Q: The target is a secreted protein from Actinomycetes, and the binder is a 66-residue minibinder.

Target sequence: MRLKRVGRLGTAAAVVASALGASIILNPSTASAESAWECYGKAVKRCATVWWDEAADTYRARAKITDVAGGANYSVKVTDVKLQNFNGTKWVTVRTKKDNDGWHATQDLAGTNTVDPCKYKNASFGVVAKFSWKKGSKVSNKTWRPDTGWAMMCD

Starting binder: MKRKVHVKFIRGEEYIVEVYDADTDKEVRIVKVKTDGNVSTLTLEDGRKIEVYNNGEALEVKYKKN

Structure prediction before any mutation:
């Protein structure tokens, strides 16, 4: 068994055995919930997360795309971002924001409307984002689903 | 007022789980884990207990069952 890297001293690791073979390892985070972006890419950095609004106790999906290599080389946009709920059997899209304001020279940020996670039978949420970027006549598109999700424990 | 937590999970061969107090946005340390099948009971540093279900597609978090 391989232990995942621990980000904080004193954290207990946990392994959850299941018929599906998946395990849980406990790891502390050095980031607050509102700063938990998941990102990939270098010249065109693509980020997405389930965003928690602590004042309202709501979730939304947010995505951003940034031209890191000097801005002027790529135009970027978030084509859409979706908040998904796991209903116990499958992931179902519950909110969508399509970005219709076109190409941006440096960064585009999009977010869905919110949900109250406690109005769902299973309050587990994830994000799916579609990104586009272009340089000259070449356009690239990618849909991405981070491995990170959030679950609210209600009452 | 302390009524709930929410849990960040990272899916993979082994799930990484982090617990946050929903009122303060501060991480709550997990001090004990007891696993029985696909259910883990997490004891938090403030005495709360939560159940985490691993179904291979997502992590589900519920109150401790009787």

Where do they meet?

A: The binder's first strand pairs with the backbone of target G149, A151 and M153, near the target's aromatic W52, Y59 and W150. A binder loop also covers target F86 and W91. All structures and binding effects here are computed, not measured. Each design is compared with the parent, the best one so far.

Q: What does V7F+K8I+Y63K do?

A: It is predicted to weaken binding greatly. In the parent, binder V7 pairs with target A151, K8 lies against target T148 and W150, and Y63 meets target M153 and D155. The variant has no reliable pose, and no single change can be blamed.

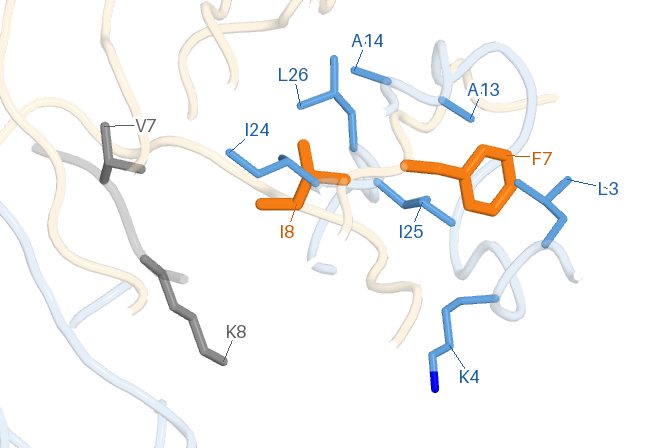
V7F and K8I overlaid on the parent's pose near target I24, I25 and L26, with old side chains gray, new ones orange and target residues blue. The close-ups each come from a single predicted structure, whose polar contacts are dashed; the text counts only contacts that most of the models share.

Q: And K8W?

A: Predicted affinity is higher, and this becomes the parent. Like lysine, tryptophan rests on target T148 and W150, perhaps covering them more fully. The binder also shifts: its H6 gains hydrogen bonds to target W52 and D57, and its Y20 reaches target W52, so the benefit may be indirect.

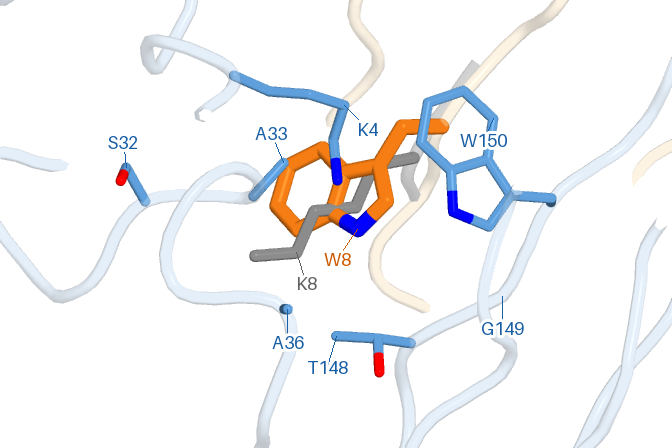
K8W beside target T148, G149 and W150.

Q: What about R11P+Y15P+Y63R?

A: Predicted affinity is far lower. The parent's loop residues R11 and Y15 make backbone hydrogen bonds to target D147 and V16, while its Y63 touches target M153. Proline lacks an amide hydrogen to donate, but without a dependable structure the cause stays open.

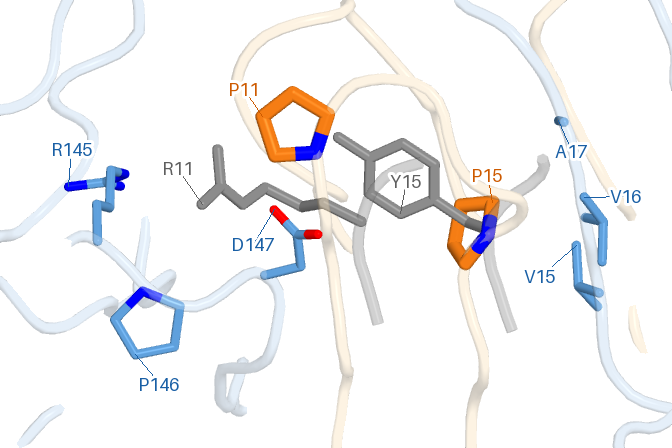
R11P and Y15P overlaid on the parent's pose near target V16, R145 and D147.

Q: How does D25Q fare?

A: It is predicted to strengthen binding and is carried forward. The binder's loop aspartate sits against target W52 and E54, close to the negative charges of target E54 and D57. Neutral glutamine keeps that packing in a shifted pose, probably relieving repulsion.

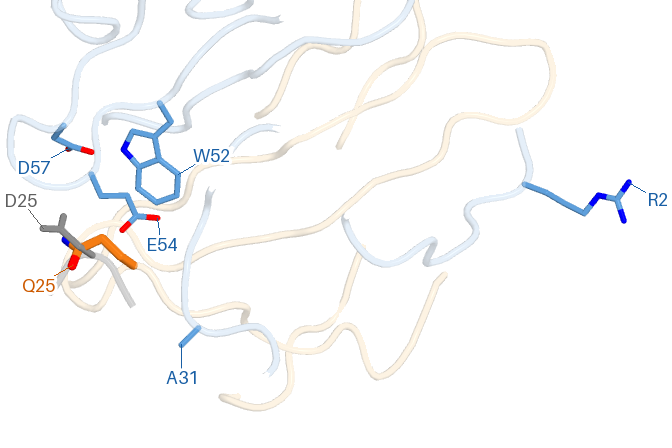
D25Q beside target W52, E54 and D57.

Q: What happens with K4R+V17N+E27R?

A: Binding is predicted to weaken sharply. Beforehand, binder K4 touches target M152 and C154, V17 touches target L3, and E27 has no steady partner. No trustworthy pose emerges. Asparagine may suit the second strand less well than valine, though that change is not isolated.

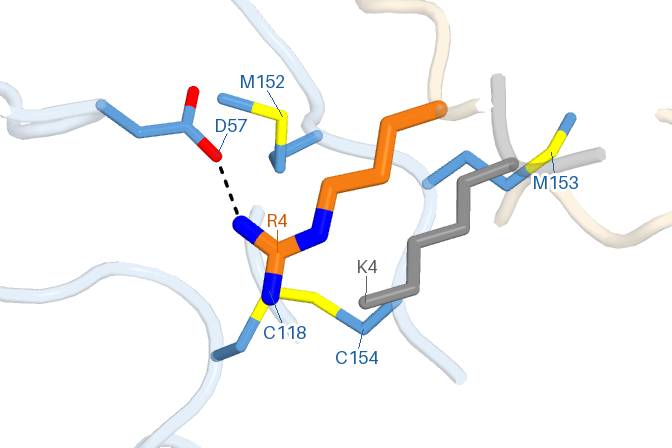
K4R near target D57, M152 and C154.

Q: And E18K+I50K+N55S?

A: Predicted affinity is much lower. Binder E18 only grazes the target, but I50, in the fifth strand, contacts target M153, and N55 contacts target F86. A charged lysine beside the greasy methionine is a plausible cost, although the variant cannot be placed with confidence.

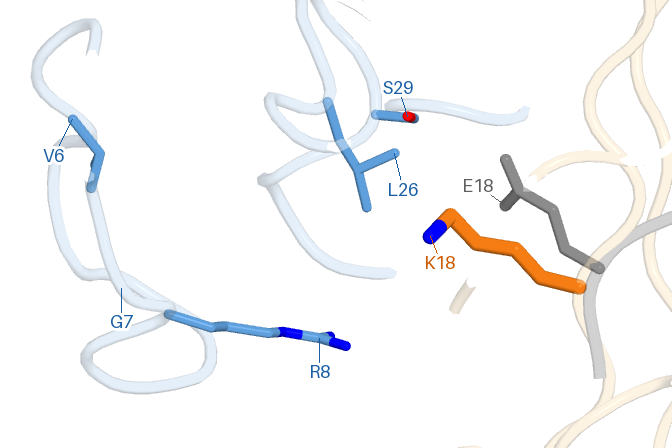
E18K near target G7 and R8.

Q: What does L59V do?

A: It is predicted to weaken binding, so leucine stays. Both residues make the same backbone hydrogen bond from the binder's sixth strand to target S124, and the contacts do not explain the loss.

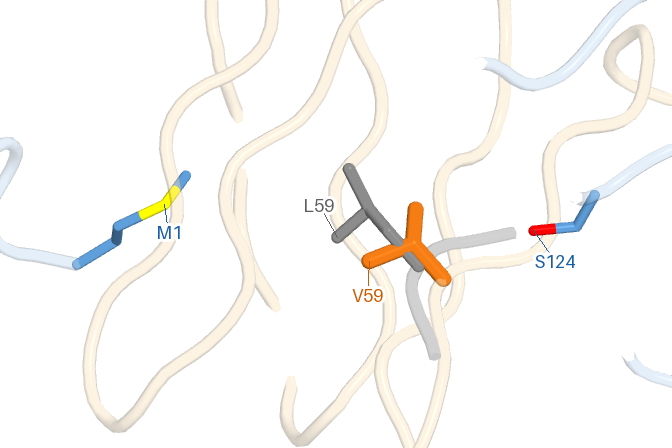
L59V with target M1 and S124.

Q: How about R11Q?

A: Predicted affinity is essentially unchanged, and the parent stands. Glutamine gives up the salt bridge to target D147 but keeps the packing and backbone hydrogen bond there. It also removes a positive charge near target R145, so the effects may cancel.

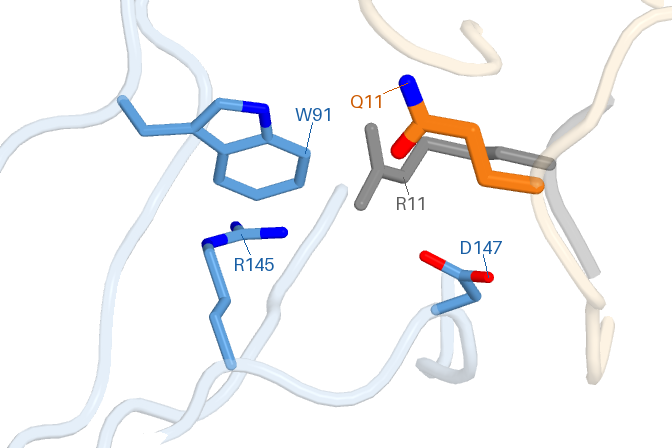
R11Q near target R145 and D147, with the parent overlaid on the new pose.

Q: What comes of E14F+E18D+L42P?

A: This design is predicted to weaken binding severely, and its pose is uncertain. Phenylalanine cannot keep binder E14's salt bridges to target R2 and K4. Proline may distort the fourth strand, where binder L42 touches target L3. Either could matter, while binder E18 has little contact to lose.

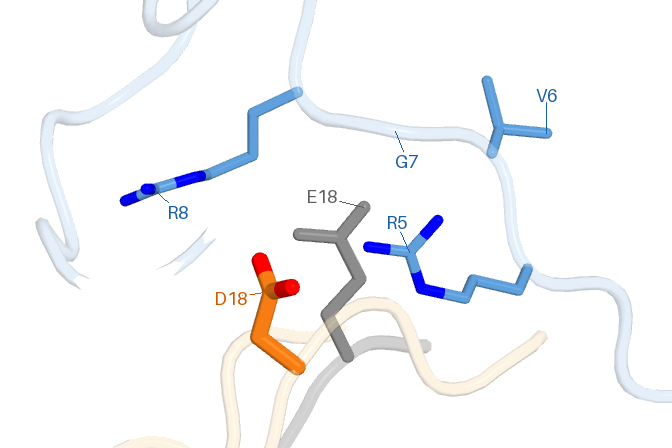
E18D overlaid on the parent's pose near target G7 and R8.

Q: And R11P+Y15P+N55L?

A: Predicted affinity is higher, making this the new parent. Binder P11 loses arginine's polar bonds but still rests on target D147. P15 meets target M1, where tyrosine only brushed nearby residues, and L55 offers target F86 a hydrophobic partner in place of asparagine. The pose shifts, and binder E57 gains a hydrogen bond to target W91. Both prolines also appear in R11P+Y15P+Y63R, so their effect seems to depend on the surrounding sequence.

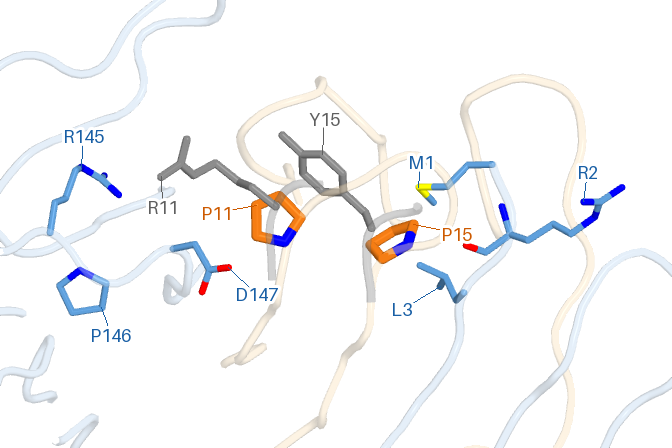
Y15P and R11P with target M1, R145 and D147.

Q: What does the reversal P15Y do?

A: It lowers predicted affinity, so proline stays. Tyrosine loses the contact with target M1 and finds no stable replacement. In this parent, proline may help through that contact or by stiffening the loop.

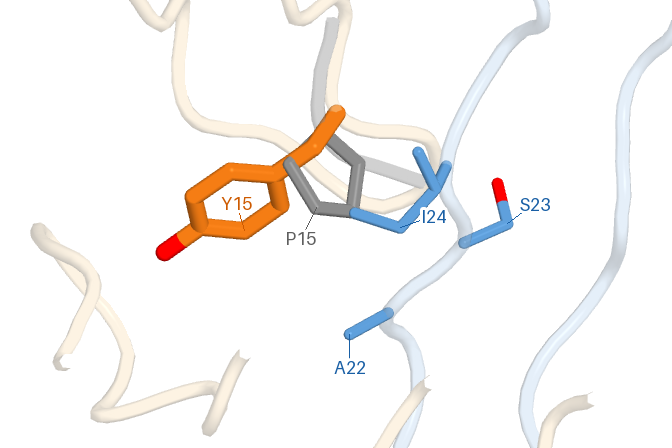
P15Y near target A22, S23 and I24, with the parent overlaid on the new pose.

Q: What about E27W?

A: It is predicted to weaken binding greatly. The binder's loop glutamate lies against target P28, and the variant has no credible pose. The bulky ring may not fit, but that modest contact does not account for so large a loss.

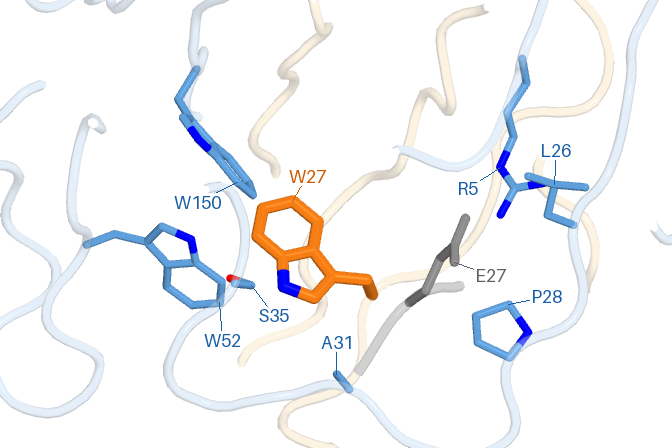
E27W overlaid on the parent's pose near target P28, W52 and W150.

Q: How does K2R+R3M+V31L compare?

A: Its predicted affinity is far lower, with no reliable placement. Binder K2 and V31 have no consistent target contact, and R3 merely skims target M153, so the contacts leave this unexplained.

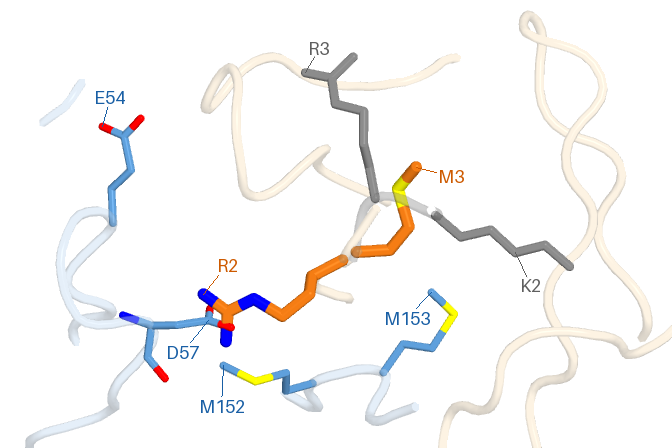
K2R and R3M overlaid on the parent's pose near target D57 and M153.

Q: And H6V?

A: Binding is predicted to weaken drastically. From the first strand, binder H6 nestles among target W52, Y59, W150 and M152 and hydrogen-bonds to that tyrosine. The variant's pose is unresolved, but valine offers neither a ring nor a polar side chain, which likely explains the drop.

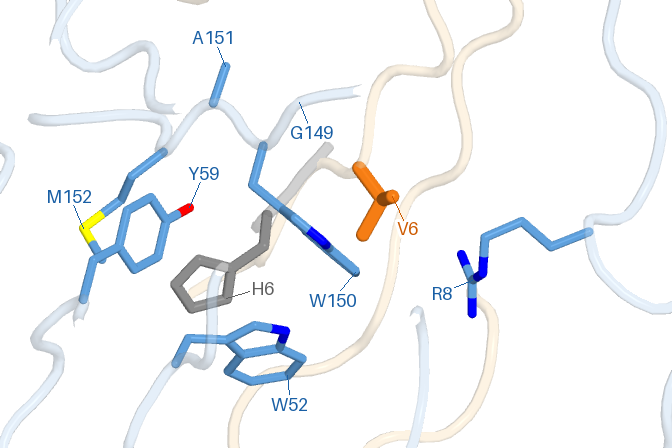
H6V overlaid on the parent's pose among target W52, Y59, W150 and M152.

Q: What does A22G do?

A: Predicted affinity stays about level, and alanine is kept. Either residue in this binder loop only brushes target W52 and E54, so the methyl group seems to add little.

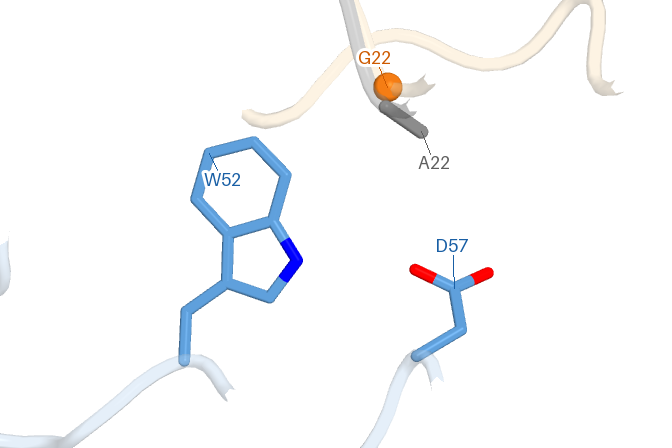
A22G near target W52 and D57.

Q: What about W8K+D36K+Y63R?

A: It is predicted to strengthen binding and becomes the parent. Binder K8 loses tryptophan's hydrogen bond to target E38 but still lies on target T148 and W150. Binder R63 keeps tyrosine's contact with target M153, position 36 has no steady contact either way, and binder E60 regains a contact with target N122. Added positive charge may suit the target's acidic residues, but no change can be credited alone.

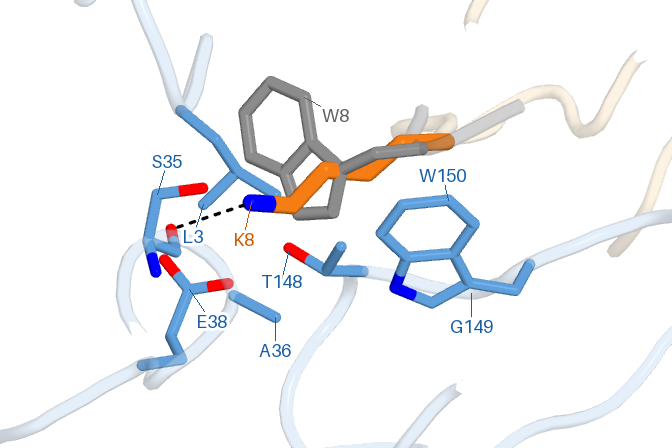
W8K beside target E38, T148 and W150.

Q: Which design ranks best overall?

A: That one, with predicted affinity far higher than the start's and a confidently modelled interface. It carries R11P+Y15P+D25Q+D36K+N55L+Y63R.

Its sequence: MKRKVHVKFIPGEEPIVEVYDADTQKEVRIVKVKTKGNVSTLTLEDGRKIEVYNLGEALEVKRKKN

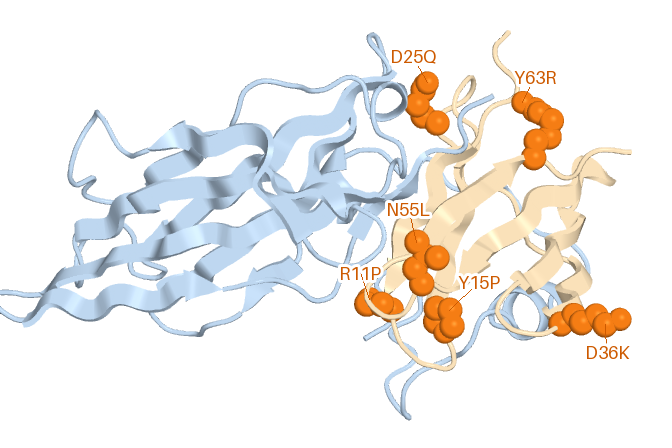
The whole final complex, with the target pale blue, the binder pale orange and side chains that differ from the start as orange spheres.

Q: What does this target want from a binder?

A: The predictions favor a strand whose V5, V7 and F9 pair with target M153, A151 and G149, with histidine at binder position 6 in the aromatic pocket. Binder position 8 suits a long side chain across target W150, either lysine or tryptophan. Binder V5, I50 and V61 give target M153 hydrophobic company, joined by tyrosine or arginine at 63.

In the binder's loops, they favor neutral glutamine at 25 beside target E54, proline at 15 in the final context and, as part of a combination, leucine at 55 against target F86. They disfavor valine at binder positions 6 and 59 and tryptophan at 27. Lysine at 50 and proline within a strand also look risky, though both appear only alongside other changes.